The target was a GDSL-like Lipase/Acylhydrolase family protein from Streptomyces, possibly one domain of it.

Target sequence (residues cited without a prefix): MTAPQADGVPAQLDALDRGTDLVTVTIGGNDIGFSTVLGTCVQLMSGNPGGTPCQTHYTGTGTDRITDAIAETGPKVAQVLRGIHRRAPHARVVVVGYPDLFPDDGVGCTSRSVPLAAGDFAWLRDKEKELNAMLARQARHSGARYVNTYTATVGHDLCKPTGERWIETFAPETPAAPVHPNAAGERAMATAVEGTLAHHGRHH

Starting antibody Fv (heavy chain H: and light chain L:, each numbered sequentially): VH: QVQLVQSGAEVKKPGSSVKVSCKASGYTFSSSAMHWVRQAPGQGLEWIGYILLIDGYTEYNQKFKDKATITADESTNTAYMELSSLRSEDTAVYYCARVYNLEEYWGQGTLVTVSS VL: DIQMTQSPSTLSASVGDRVTITCSASSSVRYVHWYQQKPGKAPKLLIYTTNKLESGVPARFSGSGSGTEFTLTISSLQPDDFATYYCHQSSSNPKTFGQGTKVEVK

Predicted starting complex, target first:
């Protein structure tokens, strides 16, 4: 059965009702085509492994196409957040940002397990920061809380050694998907969410 | 194991077109770039262009931009290169090459002969 | 376009000889790749990113260089090494190959 691939979030909205107390959501990555961006960067790396072939590809027309896609996604995020408020008008809504996937200092770790060109790490880090900034703005404008999972995960990006990384490489050593949080990463993100929920009454 | 199997030799008249196929196996087709390279008889190698299989983006050597069209069909794991308006100087062996993560695998080559 | 010029175009050598092939780029490139081709066969990658051996390539092959000058060396030529060798740059489009160096039996 191909359920209409409710592109995730609309199907989640159908499960909400007036009794729902809490909604956590992470969105926007599909709308900017993040997995396609990573795949493109991977496919371009061998041509110029020390340079910025992926950044050049996405900026070759004079604008950064991923920055543009992030900007275009803002209204869609706002629409989702409005839909949550309509269906669960008493729920606390929490927009959860993306954790630190790439080195915060921009220093790459090109290898067989991380097949990204050395110069593209800084650009990818910047695109992730732009996505998180857009999500934080949309949460603020919609009366939702934003959970910053990036800061709490700095130092544990996919370039870190086994045991230190909380984000798996393109060749995972744990059950987590490539370039996704492993168990330690998921715990860190959950801790950040819980901290935000506990802080709720203080910020009024 | 990675294999690239190309279509058989073609003999064509000037002004016609030809479509060369490159069927891939042994890897996830959409994870790699596919390049096309030609070699005229007794000559060196010339890069024609590539396709990024993740989304179908193509880039061409400007020399071949009006000559070659690179496509792919994910349902059959096959890349194609069509050459139009063939001239005698287009007589060459045409290769496909899978390029991923500093690894390369080449097809066996397809001889296209253009003669009147 | 970056032109890659190989020297020599043809080289006669005997088994056991040290063979050196040079590749000059018309402007600076970050690295080159080296390929071996035998008649009727597709090119085979030997050396990638200037000095790294592809899997299964014998240690008698080595590469070096930077900027505009690059070298492929075969330390002791074997019967299997009589072939044509190409250098290749892919740092700048269009990607370009040297004209080739044929290594043939003396």
């Amino acid at each position: 059965m191909t359920a209409p691939q409710a592109d995730g979030v609309p199907a989640q909205l159908d499960a909400l009702d007036r009794g729902t107390d809490l909604v956590t959501v992470t969105i926007g990555g599909n709308d900017i085509g993040f997995s396609t961006v990573l795949g493109t960067c991977v496919q371009l790396m061998s041509g110029n492994p020390g340079g910025t072939p992926c950044q050049t590809h996405y900026t070759g027309t004079g604008t950064d196409r991923i920055t543009d896609a992030i900007a275009e996604t803002g209204p869609k995020v706002a629409q989702v957040l409005r839909g949550i408020h309509r269906r669960a008008p008493h729920a606390r809504v929490v927009v959860v940002g993306y954790p630190d996937l790439f080195p915060d200092d921009g220093v790459g770790c090109t290898s067989r397990s991380v097949p990204l060109a050395a110069g593209d790490f800084a650009w990818l880090r910047d695109k992730e920061k732009e996505l998180n900034a857009m999500l934080a703005r949309q949460a603020r404008h919609s009366g939702a809380r934003y959970v910053n999972t990036y800061t709490a995960t700095v130092g544990h990006d996919l370039c870190k050694p086994t045991g230190e990384r909380w984000i798996e490489t393109f060749a995972p050593e744990t059950p987590a998907a490539p370039v996704h949080p492993n168990a330690a990463g998921e715990r860190a993100m959950a801790t950040a969410v819980e901290g935000t929920l506990a802080h709720h009454g203080r910020h009024h | 194991q990675v294999q690239l199997v190309q279509s058989g030799a073609e003999v064509k008249k000037p002004g016609s077109s030809v479509k060369v196929s490159c069927k891939a196996s042994g890897y996830t087709f959409s994870s790699s770039a596919m390049h096309w390279v030609r070699q005229a008889p007794g000559q060196g190698l010339e890069w024609i262009g590539y396709i990024l299989l993740i989304d179908g983006y193509t880039e061409y050597n400007q020399k071949f931009k009006d000559k070659a069209t690179i496509t792919a069909d994910e349902s059959t794991n096959t890349a194609y290169m069509e050459l139009s308006s063939l001239r005698s100087e287009d007589t060459a062996v045409y290769y496909c090459a899978r390029v991923y993560n500093l690894e390369e695998y080449w097809g066996q080559g397809t001889l296209v002969t253009v003669s009147s | 376009d970056i032109q890659m010029t190989q020297s020599p175009s043809t080289l006669s050598a005997s088994v056991g000889d040290r063979v050196t092939i040079t590749c000059s780029a018309s402007s600076s490139v970050r690295y080159v790749h080296w390929y071996q081709q035998k008649p009727g066969k597709a090119p085979k990658l030997l050396i990638y990113t200037t000095n790294k051996l592809e899997s299964g390539v014998p240690a008698r092959f080595s590469g070096s260089g930077s900027g505009t000058e690059f070298t492929l060396t075969i330390s002791s030529l074997q019967p299997d090494d009589f072939a044509t060798y190409y250098c290749h740059q892919s740092s700048s489009n269009p990607k370009t190959f040297g004209q080739g160096t044929k290594v043939e039996v003396k």

All structures and effects on binding were computed, and none was confirmed by experiment.

Trial 1 combined H:S32V in CDR-H1 with L:Y31F in CDR-L1. H:Ser32 had grazed Gln43, and L:Tyr31 had packed against Pro49. When these substitutions were introduced, predicted binding declined sharply. No reliable pose emerged, and the effects of losing the two hydroxyls could not be separated.

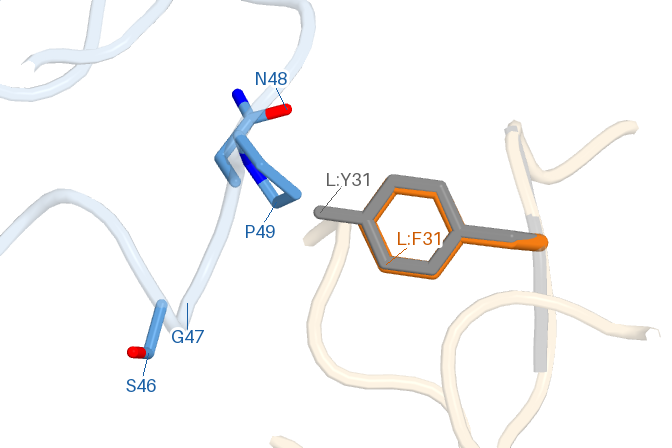
L:Y31F overlaid on the baseline pose near Ser46 to Pro49, with the old side chain gray, the new one orange and target residues blue. Only one of the repeated predictions is pictured each time, with dashes for its possible hydrogen bonds; the text goes by what most predictions agree on, which may be fewer bonds.

Trial 2 paired H:N101L in CDR-H3 with L:S91T in CDR-L3. H:Asn101 had hydrogen-bonded through its backbone to Ser46 and Arg112, bonded to the Arg112 backbone, and packed against Arg112 and Pro115. L:Ser91 had only brushed Gly47 and Asn48. Owing to this pair, the modelled complex weakened. Its pose was uncertain, and neither substitution could be singled out.

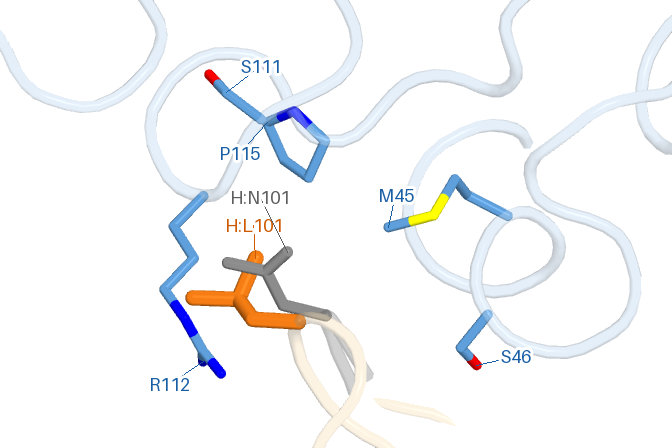
H:N101L near Met45, Ser46, Arg112 and Pro115.

Trial 3 introduced L:Y48Q in the framework and L:E54D in CDR-L2. L:Tyr48 had hydrogen-bonded to Arg112, which L:Glu54 touched lightly. Under these substitutions, predicted affinity moved far downward. No dependable pose was found, but removing the ring and shortening the acid may have left Arg112 poorly supported.

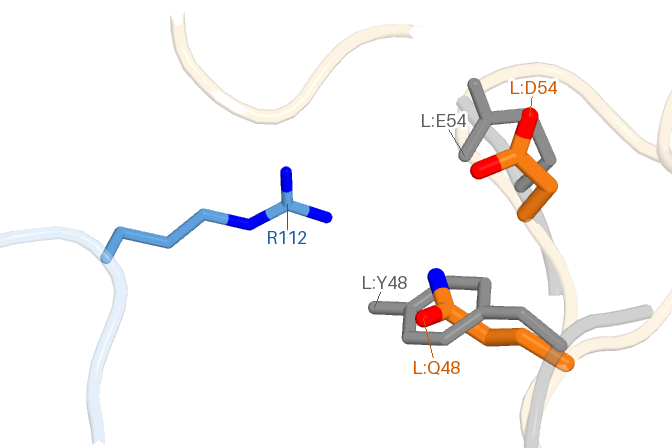
L:Y48Q and L:E54D overlaid on the baseline pose beside Arg112.

Trial 4 combined H:N101E and H:L102I in CDR-H3. Alongside the H:Asn101 contacts, H:Leu102 had packed against Met45, Ser46 and Pro49 and bonded to Ser46 through its backbone. Computed affinity was much worse. The binder could not be placed reliably, and either the new charge or the branching near the backbone might have disturbed the loop.

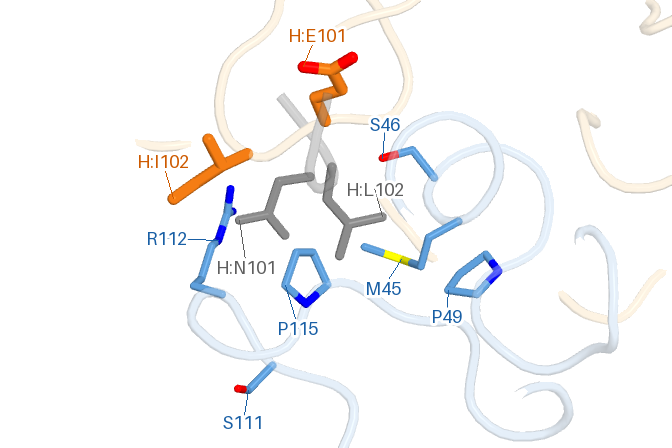
H:N101E and H:L102I overlaid on the baseline pose near Met45, Ser46, Pro49 and Arg112.

Trial 5 tested H:N101L alone, replacing the amide that had bonded to the Arg112 backbone. The predicted change in binding was a large decrease, with no trustworthy pose. Leucine cannot form that side-chain bond, and in this background its packing apparently did not compensate.

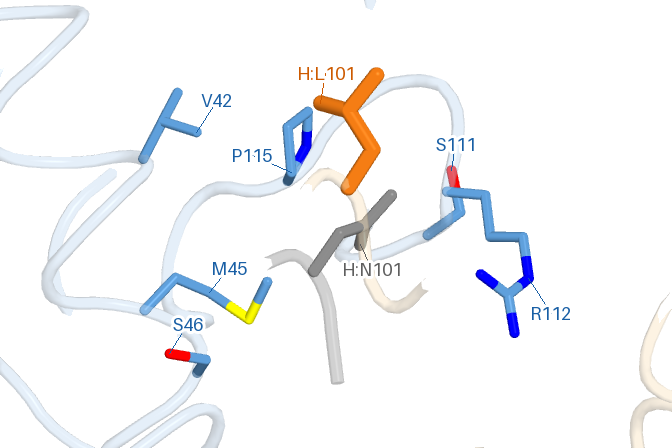
H:N101L near Val42, Met45, Ser46, Arg112 and Pro115.

Trial 6 made H:S32N, at the serine that had grazed Gln43. The model suggested that this variant probably bound less strongly. Its pose was unresolved. As both valine and asparagine are larger than serine, space may have been limited, though so slight a contact explained little.

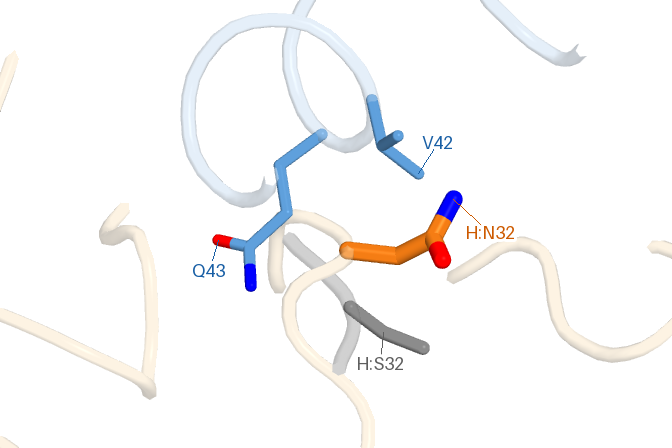
H:S32N overlaid on the baseline pose near Val42 and Gln43.

Trial 7 tested H:N101E alone, at the asparagine lying against Arg112 and Pro115. When it was introduced into the baseline, predicted binding fell steeply, and no reliable pose remained. Despite the nearby arginine, an acid was unfavorable, perhaps because a carboxylate cannot donate a hydrogen bond to a backbone carbonyl and is costly to bury.

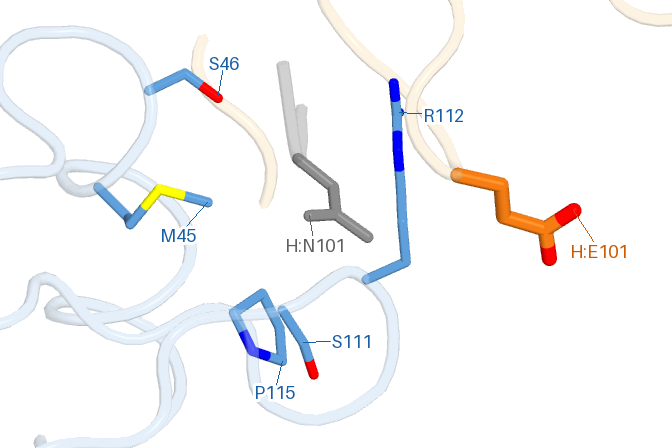
H:N101E overlaid on the baseline pose near Ser46, Arg112 and Pro115.

Trial 8 joined H:I54F in CDR-H2 to H:N101L. H:Ile54 had packed against Thr36, Gly39, Thr40 and Gln43, with a backbone bond to Gln43, while H:Asn101 had engaged Ser46, Arg112 and Pro115. Owing to the two substitutions, the modelled complex strengthened, and it became the baseline. H:Phe54 packed against Gln43 alone. H:Leu101 lay against the nonpolar Met45 and Pro115 and kept the backbone bond to Ser46. H:His35 gained packing with Gly47, and H:Tyr50 packed against and bonded to Asn48. Since H:N101L alone had been unfavorable, the phenylalanine may have shifted the binder into a position that suited leucine, although H:I54F was never tested alone.

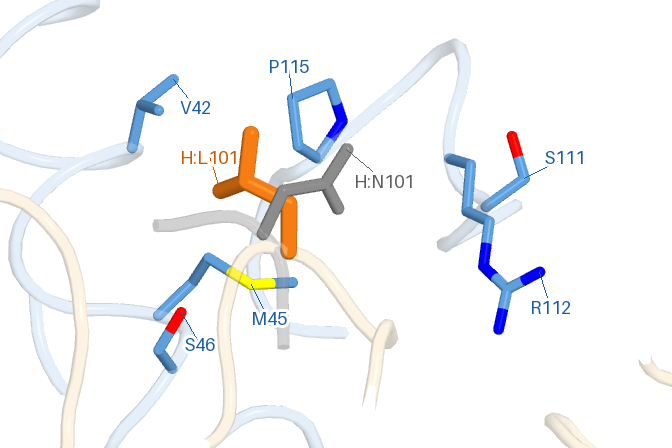
H:N101L among Val42, Met45, Ser46, Arg112 and Pro115.

Trial 9 made L:S90D in CDR-L3, where serine in the new baseline had packed against Pro49 and bonded to the Gly50 backbone. Under this substitution, predicted affinity moved far upward, and the aspartate was carried forward. It kept both contacts and added a bond between its own backbone and that of Gly50. H:Leu102 gained packing with Pro49 as L:Tyr31 lost it. A carboxylate accepts hydrogen bonds strongly and plausibly suited the exposed backbone amides of this glycine-rich loop.

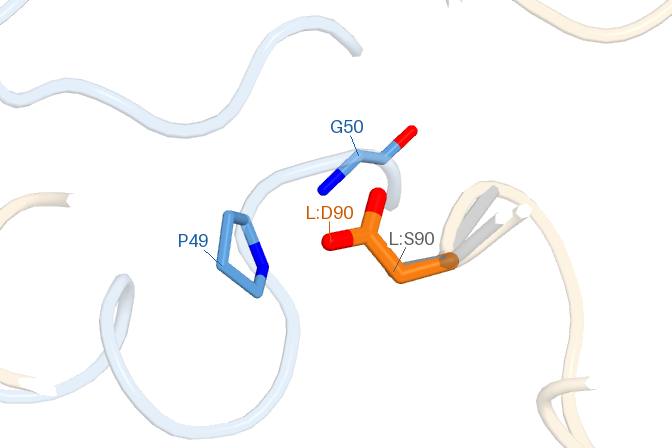
L:S90D beside Pro49 and Gly50.

Trial 10 combined H:Y50H in CDR-H2 with L:R30L in CDR-L1. H:Tyr50 had packed against Gly47 and Asn48 and bonded to Asn48. L:Arg30 had bonded to the Gly50 backbone and packed against Ala118 and Gly119. Computed affinity worsened greatly. H:His50 retained only Gly47 and L:Leu30 only Ala118, while H:Glu59 and L:Asn93 also lost their bonds to Asn48. New CDR-H3 contacts with Ser46 and Arg112 apparently could not offset the weaker hold on Asn48 and Gly50.

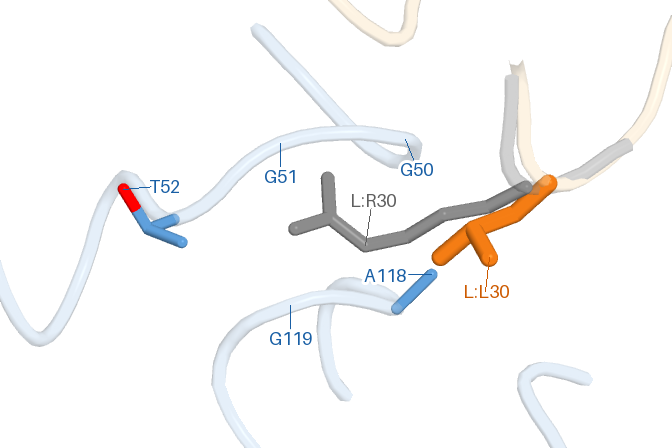
L:R30L near Gly50, Ala118 and Gly119.

Trial 11 made H:S31T in CDR-H1, where serine had lightly touched Gln43 and Ser46. Predicted binding showed essentially no change, and the baseline was kept. Threonine packed against Gln43, but this small addition seemingly mattered little.

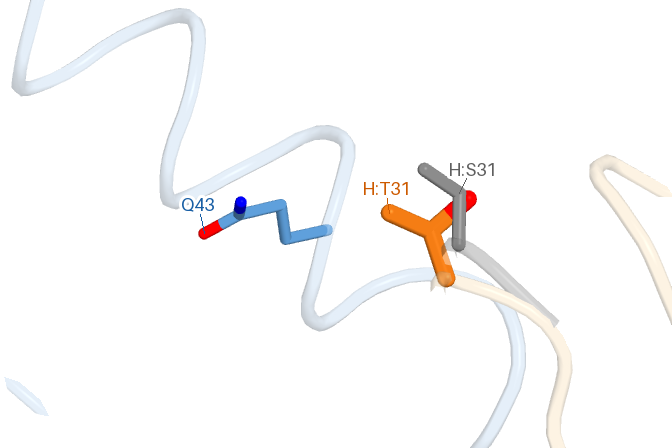
H:S31T beside Gln43.

Trial 12 paired the reversion H:F54I with L:R30K. H:Phe54 had packed against Gln43, and L:Arg30 had reached Gly50, Ala118 and Gly119. The variant probably bound far less strongly, according to the model. H:Ile54 only skimmed Gln43, and L:Lys30 kept just Ala118. Like leucine, lysine lost the Gly50 bond, suggesting that this contact needed arginine's guanidinium group rather than charge alone. The reversion could equally have caused the decline.

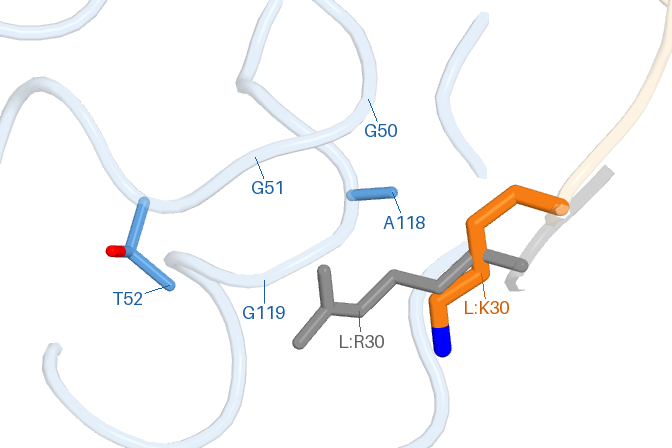
L:R30K near Gly50, Ala118 and Gly119.

Trial 13 made L:D90A, removing the aspartate that had packed against Pro49 and bonded to Gly50. When alanine was introduced, predicted binding declined severely, leaving no credible pose. Together with trial 9, this suggested that the position needed a side-chain hydrogen-bond acceptor, with aspartate preferred to serine.

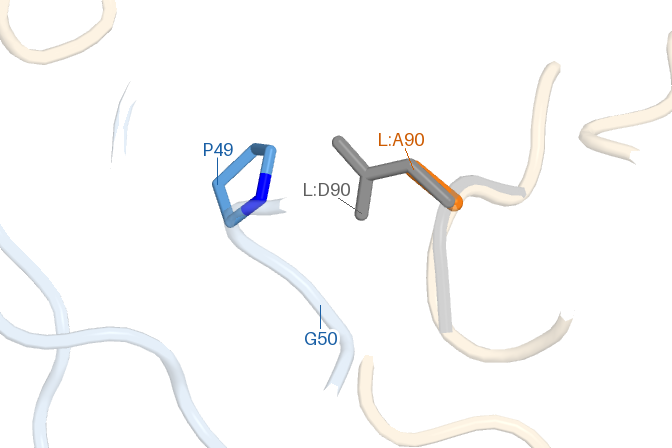
L:D90A beside Pro49 and Gly50.

Trial 14 combined H:E103Y in CDR-H3 with L:K95Q in CDR-L3. H:Glu103 had packed against Arg112, and L:Lys95 had bonded to Asn48 and the Gly47 backbone. With these substitutions, the modelled complex stayed about as stable as before, and neither was adopted. Tyrosine still packed against Arg112, and glutamine kept the Gly47 bond. Asn48 lost its bonds to this position, H:Tyr50 and H:Glu59, suggesting that they were dispensable or that the tyrosine compensated.

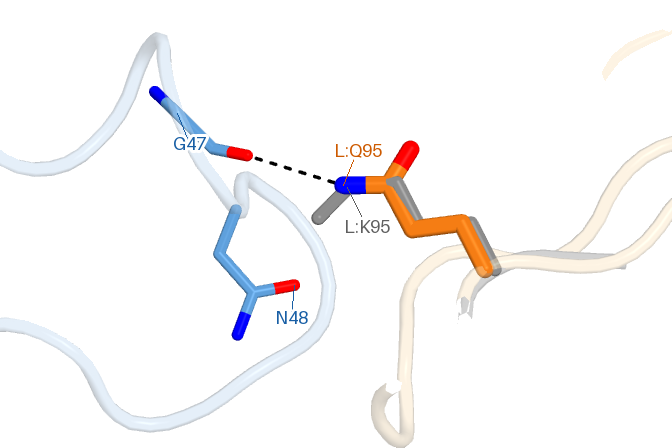
L:K95Q beside Gly47 and Asn48.

Trial 15 introduced H:A33V in CDR-H1 and L:Y31E. H:Ala33 had packed against Ser46. L:Tyr31 had bonded to the backbones of Pro49 and Gly50 and packed against Gly50 and Ala118. Under this pair, predicted affinity dropped a long way. No reliable pose was obtained, but valine may have crowded Ser46, or glutamate may have been ill suited to a largely nonpolar patch.

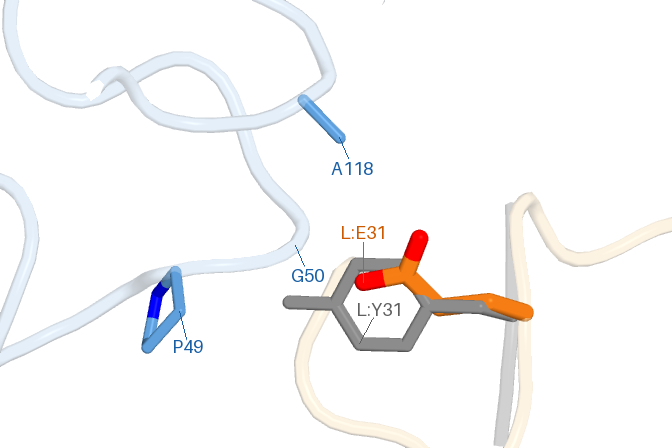
L:Y31E overlaid on the baseline pose near Pro49, Gly50 and Ala118.

Trial 16 paired L:Y31I with L:S91T. L:Tyr31 had made the contacts just described, and L:Ser91 had grazed Gly50 and Gly51. Computed affinity improved, and both substitutions entered the baseline. L:Ile31 packed against Pro49, Gly50 and Ala118 without hydrogen bonds, while L:Thr91 remained peripheral. H:Leu102, L:Thr49 and L:Lys52 gained packing with Arg112, Thr110 and Ser111, respectively. H:Leu101 lost Met45, L:Asn93 lost Asn48, and the backbone-to-backbone bond between L:Asp90 and Gly50 disappeared. The smaller, nonpolar isoleucine may have let the light chain settle closer, although neither substitution was isolated.

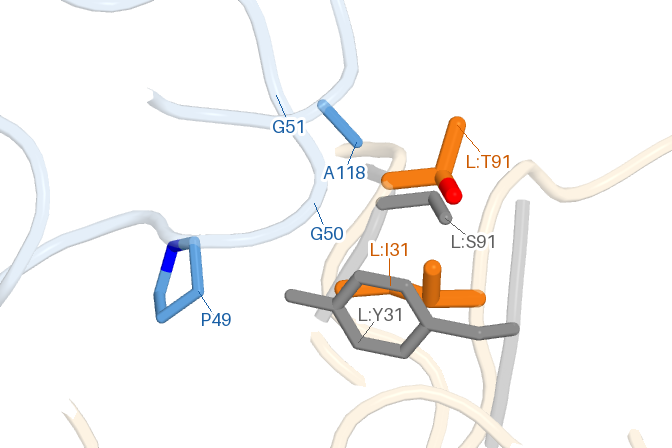
L:Y31I and L:S91T near Pro49, Gly50, Gly51 and Ala118.

Trial 17 combined H:V99T and H:Y100W in CDR-H3. H:Val99 had packed against Ser46, which H:Tyr100 only brushed. No appreciable change in binding was predicted, and the baseline stood. H:Thr99 bonded to the Ser46 backbone while H:Leu101 lost its bond to Ser46, possibly an even exchange. Tryptophan merely grazed Val42, Gln43 and Ser46.

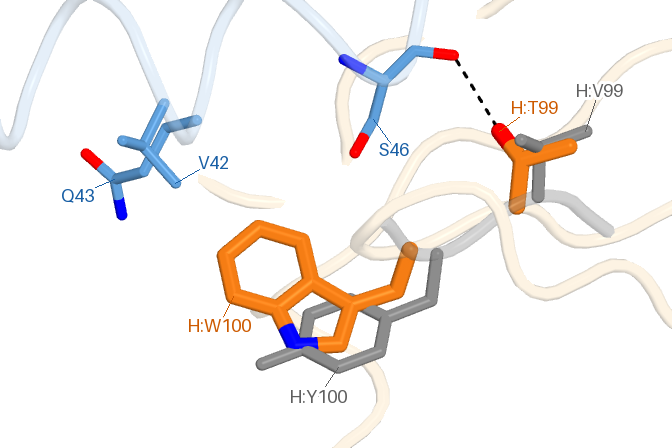
H:V99T and H:Y100W near Val42, Gln43 and Ser46.

The best design came from trial 16 and carried H:I54F, H:N101L, L:Y31I, L:S90D and L:S91T. Its interface was modelled with confidence, and its predicted binding was far better than at the start.

Final design: VH: QVQLVQSGAEVKKPGSSVKVSCKASGYTFSSSAMHWVRQAPGQGLEWIGYILLFDGYTEYNQKFKDKATITADESTNTAYMELSSLRSEDTAVYYCARVYLLEEYWGQGTLVTVSS VL: DIQMTQSPSTLSASVGDRVTITCSASSSVRIVHWYQQKPGKAPKLLIYTTNKLESGVPARFSGSGSGTEFTLTISSLQPDDFATYYCHQDTSNPKTFGQGTKVEVK

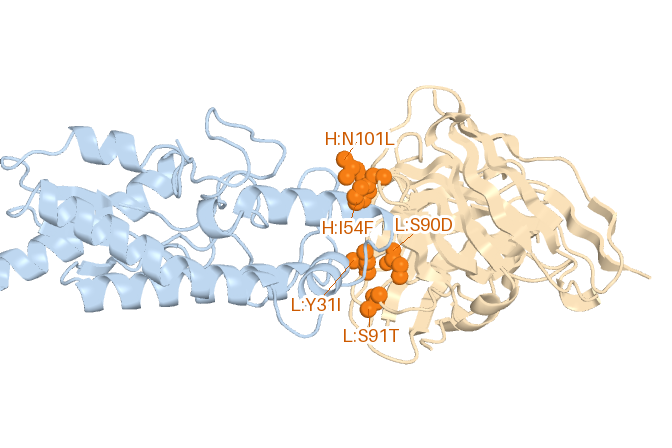
The final complex, with the target pale blue, the binder pale orange and side chains differing from the start as orange spheres.

Overall, the predictions favored nonpolar packing along the target's Val42 to Gly47 helix, combined with hydrogen bonds to the backbone of the following loop. The preferred heavy chain placed aromatic H:Phe54 on Gln43 together with H:Leu101 on Pro115, while H:Leu102 spanned Met45, Pro49 and Thr110 to Arg112. In the light chain, the clearest preference was for the acceptor L:Asp90 at Gly50. Beside it, L:Arg30 bonded to the same backbone, and nonpolar L:Ile31 covered Pro49 and Ala118. Arg112 was held by packing from L:Tyr48 and H:Glu103 and a salt bridge from L:Glu54.

Among single substitutions, the predictions disfavored alanine at L:90, asparagine at H:32 and, in the starting background, glutamate or leucine at H:101. With less certainty about the individual cause, they disfavored pairs that replaced L:Arg30, shortened L:Tyr48 and L:Glu54, or enlarged H:Ala33 while charging L:31. The substitutions tried at H:31, H:99, H:100, H:103 and L:95 were tolerated but offered no predicted gain.